Exploring edits to a nanobody against a Beta/Gamma crystallin

The target is Beta/Gamma crystallin from Rhodobacterales.

Target sequence: MTPFQCTTFAAILIATPALAQNDVFYVSGAGDDYTIASNANGYVLTSRYPKARFVEAGADSRVVRGVETFYFGKDCDAFHDLFGNGTWGWANGGFGAEFDGFRLMFPRQELPEGPGLDCRW

Starting nanobody, numbered sequentially along the chain: ELQLVESGGGLVQAGGSLTVSCAASGFTLSDYIAGWSRQAPGKERELVAGISRSGRPAYADTVKGRFTISRDNAKNTLYLQMNSLKPEDTAMYYCARNKTRGAVFDVGTGYWGQGTQVTVSG

This is the structural model for those sequences.
Amino acid sequence: MTPFQCTTFAAILIATPALAQNDVFYVSGAGDDYTIASNANGYVLTSRYPKARFVEAGADSRVVRGVETFYFGKDCDAFHDLFGNGTWGWANGGFGAEFDGFRLMFPRQELPEGPGLDCRW
Amino acid sequence: ELQLVESGGGLVQAGGSLTVSCAASGFTLSDYIAGWSRQAPGKERELVAGISRSGRPAYADTVKGRFTISRDNAKNTLYLQMNSLKPEDTAMYYCARNKTRGAVFDVGTGYWGQGTQVTVSG
């Protein structure tokens, strides 16, 4: 007779925060607020407020609304769900990222402590 | 000489209708994603409606079913027909164009006109 599996351990989903910079907002050149956290892969930039974008998708063109997230990577690469791959770096008292068709700049601001990145434009 | 000139704003009673227009010059409007944004006092600018380069519209959930965006390529003009207006639609309305010919438009990074005020009373 096969025994029944009757033991269930509830998996506690442990949210592993990036190396967080609590309650510090970074302001883009367009005036939008972001929080920035670091982890082993680089930085995660998250918009304070939801943002809306129009996305062409053939017959499925749509307005997408949500908190905006950018990823700055250890190889000086950048990523965004809609803008795709880009590059990021330090520039003239600030930092920023370049994507095809979009540039995100944070003038006169410094990234929080993170994985020791020397990404220069 | 890129210009976007909005017009047609005004005061309207709740439940009413209004059409705003945007005349574009210095570029061909249909080469870019274009759209309408609005900003109420003390609030962030929000995308209301967009139209693809091929003429396919899409709307923010807050206006879907009430607003219609259209483009007249011969007149190089963008329109927003607003029906069933509510006091929360009160805002400065801006015509915007994508900064590039890309397939994603963030209204915060586009080119805008000076805006036209829409005020909904009641």

All structures and binding outcomes here are computed predictions rather than measurements.

Is A58V + V104L, written from here on as A58->V + V104->L, better than, worse than or tied with the starting design, our first reference? Binder A58 in CDR2 rests against target F54, S61 and R62, and V104 in CDR3 against target R53, V55 and F83.

Prediction: Worse. The candidate cannot be placed reliably on the target, so there are no new contacts to interpret. Both edits enlarge a side chain already in contact, which may cause crowding at either site.

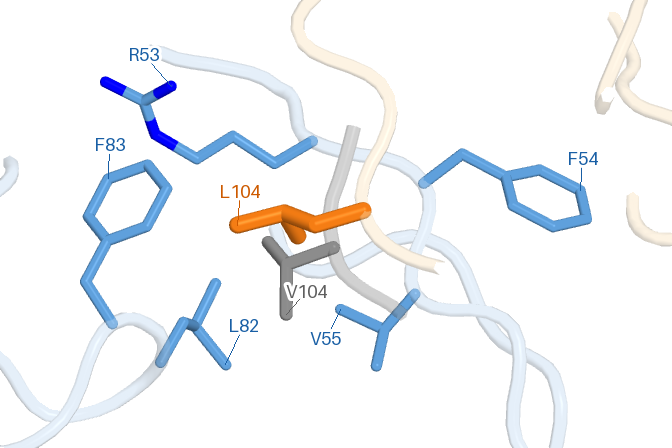
Binder V104->L near target R53, V55 and F83, with the old side chain in gray, the new one in orange and target residues in blue. In every panel, a dashed line is a polar contact in that particular model; only those that persist from model to model count as bonds in the text.

Does I51->Y compromise binding relative to the reference? This CDR2 isoleucine only grazes target F54.

Prediction: No, predicted binding is about the same. Tyrosine makes equally little contact with F54, so its ring seems to add nothing to the interface. The reference stays.

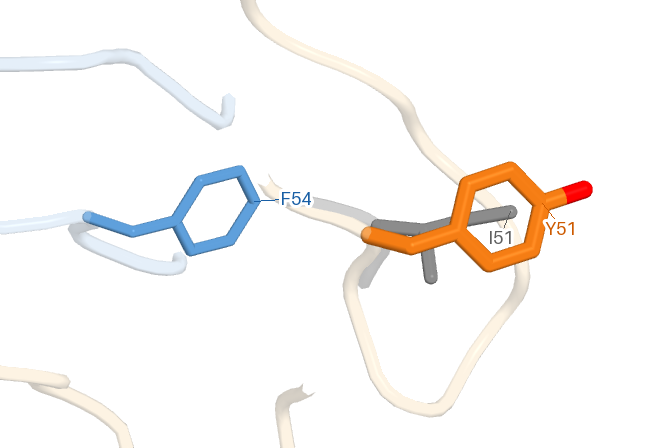
Binder I51->Y beside target F54.

Would the F105->L candidate outcompete the reference? Binder F105 in CDR3 lies against target F54, and their backbones share a hydrogen bond.

Prediction: Yes, it is expected to win by a wide margin, and it becomes the reference. Leucine keeps both interactions. Elsewhere, framework E44 reaches target D32 and the backbone of D33, despite their like charges, while binder V104 leaves target V55. A smaller side chain may let the nanobody settle differently, but the contacts do not explain so large a gain.

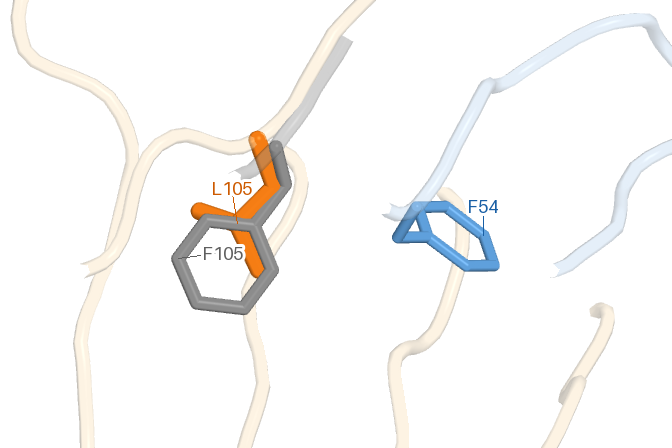
Binder F105->L beside target F54.

Imagine the reference with L105->F + D106->G. How would its affinity compare? Binder L105 pairs with target F54, while D106 forms a salt bridge with target R53 and touches target F102.

Prediction: Higher predicted affinity, making this the new reference. F105 keeps the pairing, and G106 only skims target A52 and R53. The backbone of binder V107 now hydrogen-bonds to target R53 and binder T109 meets target F83, though binder T100 eases off target G101. With phenylalanine restored, D106->G is the only difference from the start and accounts for the gain over it. Glycine's flexibility probably lets its neighbours lie closer to the target.

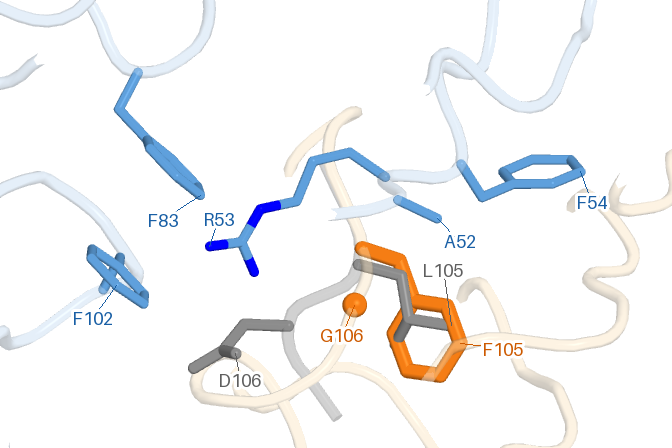
Binder L105->F + D106->G near target R53, F54, F83 and F102.

Should we worry that R53->T + T100->Y might wreck binding? Binder R53 in CDR2 holds target E56 through a salt bridge and a backbone hydrogen bond, while T100 in CDR3 brushes target D100 and G101.

Prediction: Yes, binding is predicted to worsen. T53 has no stable contact, and Y100 leans on target G101. Target E56 loses its packing against binder I33 and S52, although S52 now hydrogen-bonds to it. Either this rearrangement or the bulky tyrosine could be responsible.

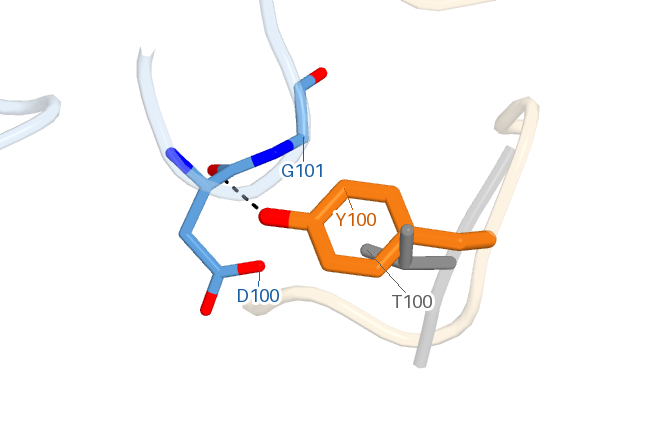
Binder T100->Y beside target D100 and G101.

If R53->N + G108->F were the only difference from the reference, would binding stay the same? Binder R53 pairs with target E56, and G108 in CDR3 lightly touches target G101, F102 and R103.

Prediction: No, modelled binding drops sharply. N53 hardly reaches E56, and F108 makes only glancing contact with target A30, D32 and F102. The hydrogen bond from binder V107 to target R53 also disappears. The ring may displace that stretch of CDR3, though the two edits cannot be separated here.

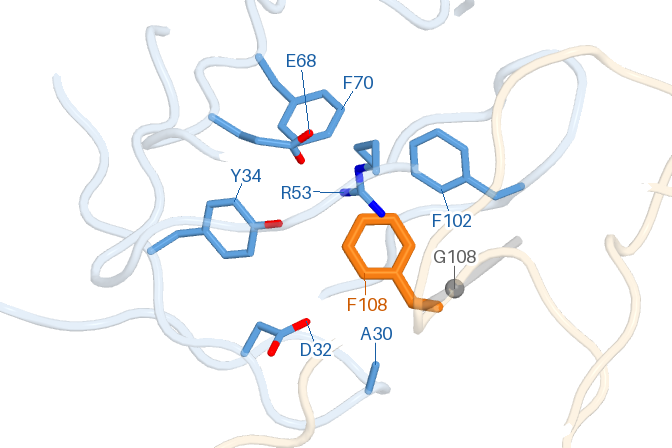
Binder G108->F among target residues including A30, D32, R53 and F102.

Does G50->Q rate as better, worse or a tie? This CDR2 glycine sits just within reach of target F54.

Prediction: Far worse, with no dependable model of the complex. A glycine with little contact can look like room to grow, but its missing side chain may be exactly what leaves space for the target's F54 ring.

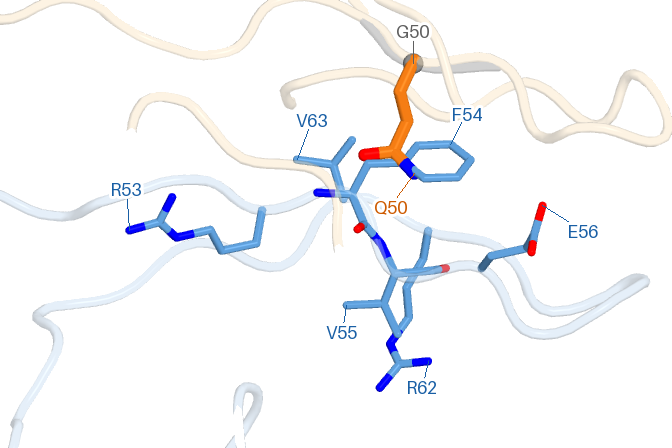
Binder G50->Q, laid onto the reference's pose, near target R53, F54 and V63.

Does T100->H weaken binding relative to the reference? The binder's threonine has only faint contact with target D100 and G101.

Prediction: No, the two are predicted to bind about equally. Histidine settles against G101, while framework L47 loses contact with target V63. Position 100 seems peripheral enough to accept this ring without benefiting, and the reference keeps threonine.

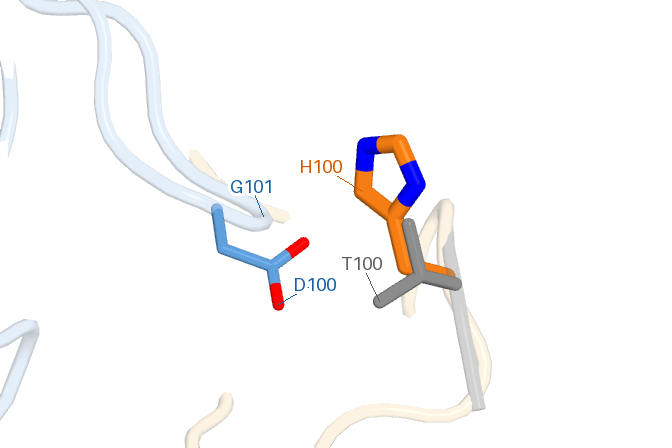
Binder T100->H beside target D100 and G101.

Would G108->Y outcompete the reference for the target? The binder's glycine, edited alone this time, skirts target G101, F102 and R103.

Prediction: No, it is expected to lose heavily. Tyrosine lies against target A30 and D32 and hydrogen-bonds to the A30 backbone, while binder E44 loses its contacts with target D32 and D33. Both candidates with an aromatic residue at 108 fare badly, suggesting that a large ring fits poorly even when it finds contacts of its own.

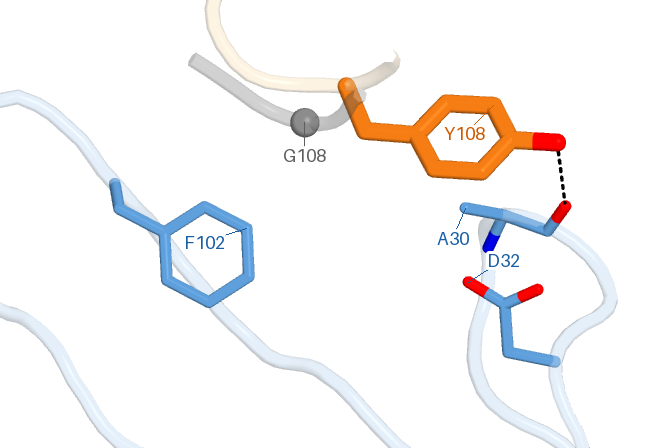
Binder G108->Y near target A30, D32 and F102.

Picture a binder that differs from the reference only by R56->W. How would its affinity compare? This CDR2 arginine rests on target A59.

Prediction: Computed affinity is roughly unchanged, and the edit is not kept. Tryptophan covers target G58 as well as A59. Those small loop residues probably offer too little surface to reward a large hydrophobic ring.

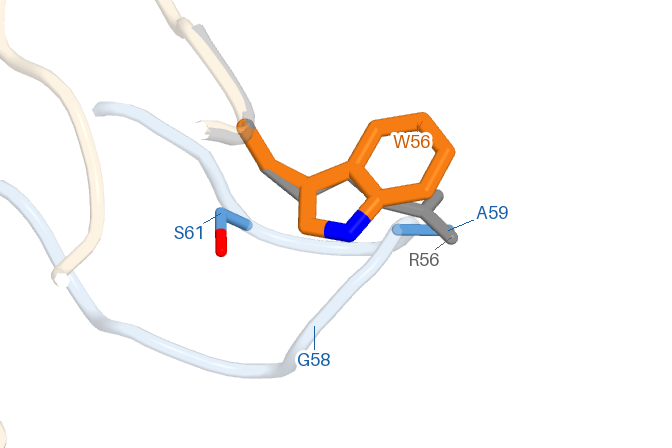
Binder R56->W near target G58, A59 and S61.

Is there reason to fear for binding with Y59->M + A103->R + G108->D? Binder Y59 in CDR2 grazes target V63, A103 in CDR3 shares a backbone hydrogen bond with target E56, and G108 brushes target G101, F102 and R103.

Prediction: No, binding is predicted to improve, and all three edits enter the reference. M59 and R103 keep their predecessors' contacts. D108 forms salt bridges with target K51 and R53 and sits against F102, although it also nears the negative D32. Binder T100 regains target G101, while binder E44 gives up its packing and hydrogen bond at target D32 and D33. A short acidic side chain meeting two positive charges is the likeliest explanation, but the other edits may contribute.

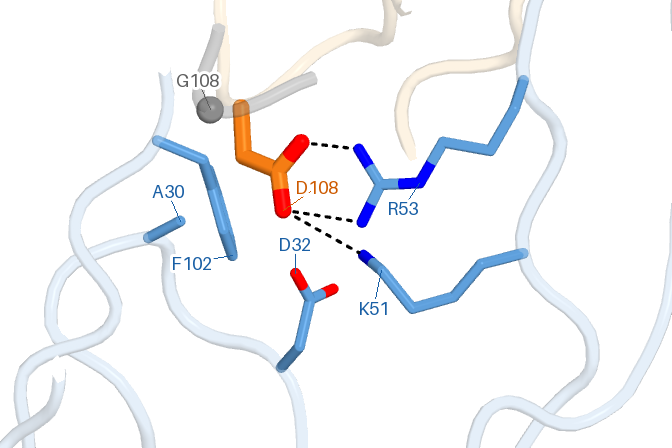
Binder G108->D near target D32, K51, R53 and F102.

With D108->P as the only difference, would binding remain the same? The binder's aspartate bridges target K51 and R53 and touches F102, close to D32.

Prediction: No, it is predicted to decrease. Proline contacts target A30 and F102 but cannot form salt bridges. Binder V104 also loses target R53, and binder T109 loses target F83. This single edit supports a role for the aspartate's charge, though proline's rigid backbone may add to the cost.

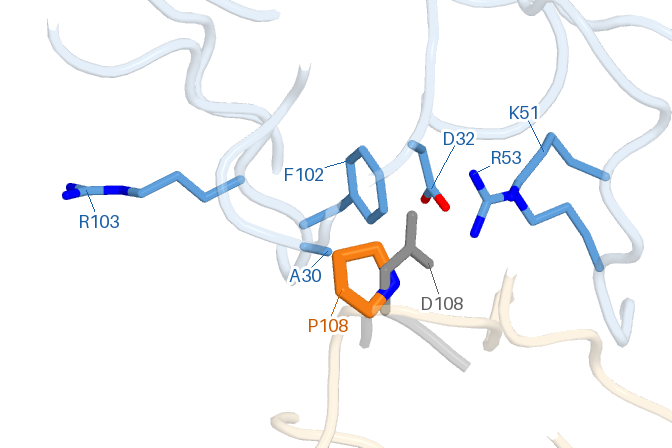
Binder D108->P near target A30, K51, R53 and F102.

Which label fits G50->L + R103->K: better, worse or tie? Binder G50 scarcely meets target F54, and binder R103 bonds to target E56 backbone to backbone.

Prediction: Worse. Lysine preserves the backbone bond. L50 now presses on target F54, but binder F105 loses its packing there, and binder L47 and A58 lose target R53 and R62 respectively. Leucine wedging into an already filled space seems the likelier cause, although neither edit is tested alone.

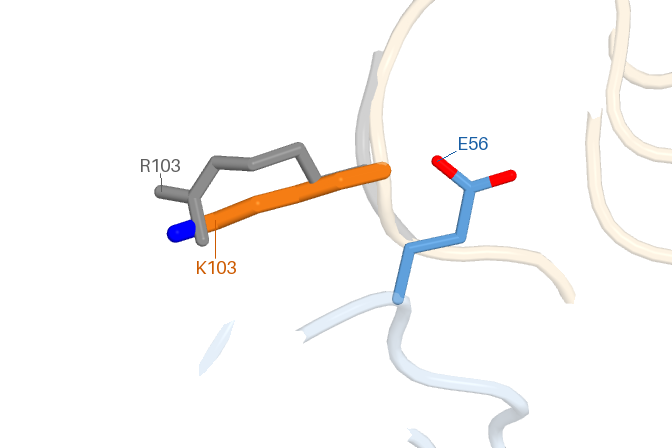
Binder R103->K beside target E56.

Does R53->P compromise binding? In the reference, this binder arginine makes both a salt bridge and a backbone hydrogen bond with target E56.

Prediction: No, modelled binding roughly matches the reference, which stays. Proline hardly contacts E56, and binder I33 also lets go of it, while binder A58 picks up target S61. The salt bridge is apparently dispensable, perhaps because charges at a protein's surface are nearly as well served by water.

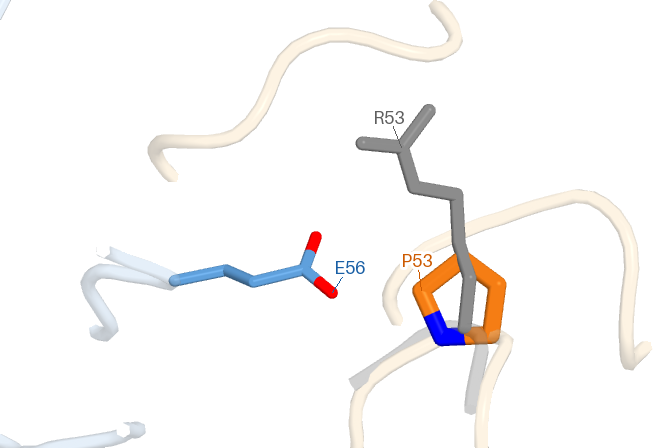
Binder R53->P beside target E56.

Would I33->V + G50->T beat the reference to the target? Binder I33 in CDR1 touches target F54 and E56, while G50 only skims F54.

Prediction: No, it is expected to lose. The shorter valine keeps F54 but not E56, and T50 pushes against F54. Binder R56 gains a hydrogen bond to the backbone of target G58, but binder L47 again loses target R53. That repeat hints at crowding from position 50, though trimming I33 may matter too.

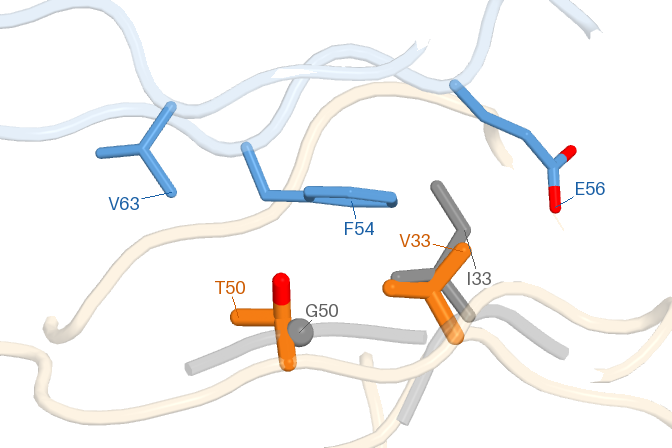
Binder I33->V + G50->T near target F54, E56 and V63.

Suppose the reference carries S52->F + V104->I + D108->V. How would its affinity compare? Binder S52 in CDR2 contacts target F54 and E56, V104 contacts target R53, L82 and F83, and D108 bridges target K51 and R53.

Prediction: Much lower predicted affinity. F52 spreads across target F54, V55, E56 and S61, I104 trades target R53 for V55, and V108 touches target F83 and F102. The salt bridges from 108 vanish, and binder I33, L47 and R56 each lose packing. The added hydrophobic bulk probably disturbs the fit without making up for the lost charge pairing.

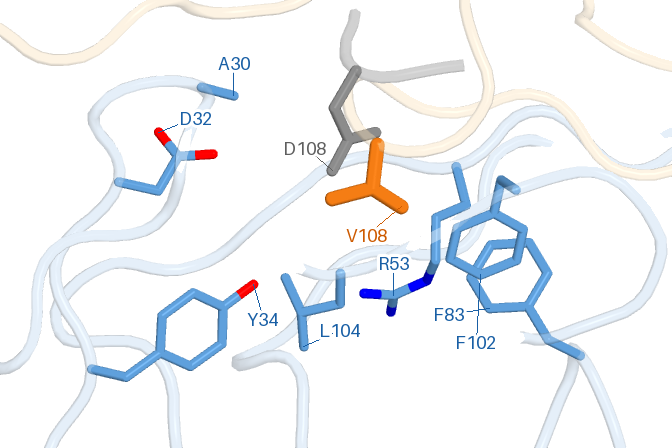
Binder D108->V near target D32, R53, F83 and F102.

Should we be concerned about G50->M + P57->M + V104->M? Binder G50 grazes target F54, P57 in CDR2 grazes target F54 and S61, and V104 nestles against target R53, L82 and F83.

Prediction: Yes, binding is predicted to worsen greatly. M50 contacts F54, M57 finds no lasting partner, and M104 exchanges target R53 for V55. As with leucine at 50, binder F105 loses its packing on F54 and binder L47 loses target R53. Binder T109 also leaves target F83. Crowding around F54 is again plausible, but any of the edits could contribute.

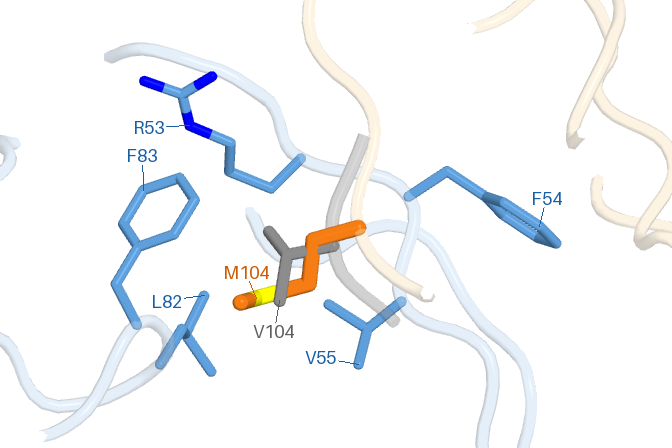
Binder V104->M near target R53, V55, L82 and F83.

Would binding hold steady with S52->D + P57->L + F105->P? Binder S52 lies against target F54 and E56, P57 brushes target F54 and S61, and F105 both touches F54 and hydrogen-bonds to its backbone.

Prediction: No, computed binding falls steeply, and the nanobody shifts on the target. D52 puts a negative charge beside target E56, L57 has no stable contact, and P105 moves to target V55 and F83. The backbone bond to F54 is gone, as are those from binder R53 and R103 to target E56. Charge repulsion and proline's lack of a backbone NH are both reasonable suspects.

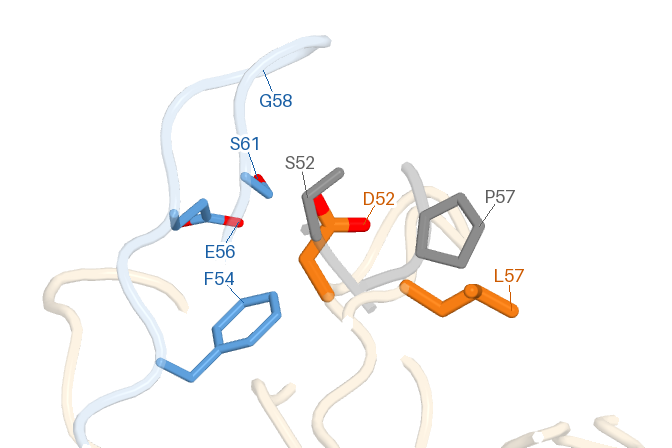
Binder S52->D + P57->L near target F54, E56, G58 and S61.

The best design overall is the starting nanobody with Y59->M + A103->R + D106->G + G108->D. It is predicted to bind far better than the start, with a confidently modelled interface.

Final sequence: ELQLVESGGGLVQAGGSLTVSCAASGFTLSDYIAGWSRQAPGKERELVAGISRSGRPAMADTVKGRFTISRDNAKNTLYLQMNSLKPEDTAMYYCARNKTRGRVFGVDTGYWGQGTQVTVSG

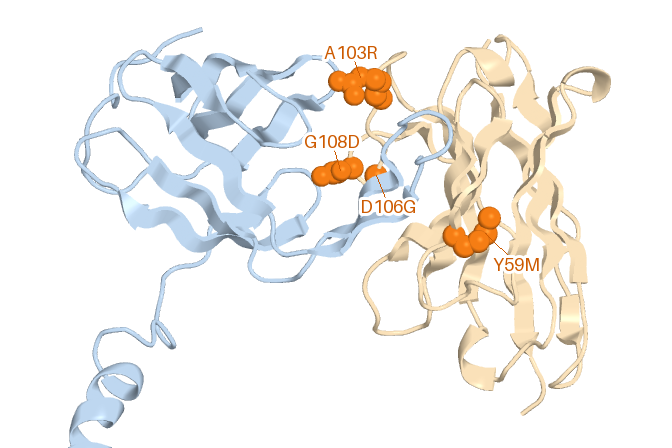
The whole final complex, with the target in pale blue, the binder in pale orange and side chains that differ from the start as orange spheres.

The predictions favor a binder built around the target's strand from K51 to V55 and the adjoining E56. Binder positions 103 and 105 hydrogen-bond to the backbone of target E56 and F54. Alanine, arginine and lysine all keep the bond at 103, and phenylalanine and leucine both keep it at 105. Binder I33, L47, S52, A58 and F105 surround target F54 with small or hydrophobic side chains, while V104 and T109 cover the patch around target F83. Further gains come with a flexible glycine at 106 and, most likely, an aspartate at 108 facing target K51 and R53.

They also favor keeping glycine at binder position 50, since every candidate with a side chain there falls behind, and avoiding aromatic rings or proline at 108. Larger residues at 104, a bulky or acidic residue at 52, replacements for P57 and proline at 105 all look risky, though they appear only in combined edits. Binder positions 51, 53, 56 and 100 each tolerate a substitution without a predicted gain. What this target seems to want is room for its F54 ring, intact backbone pairing and a well-placed negative charge.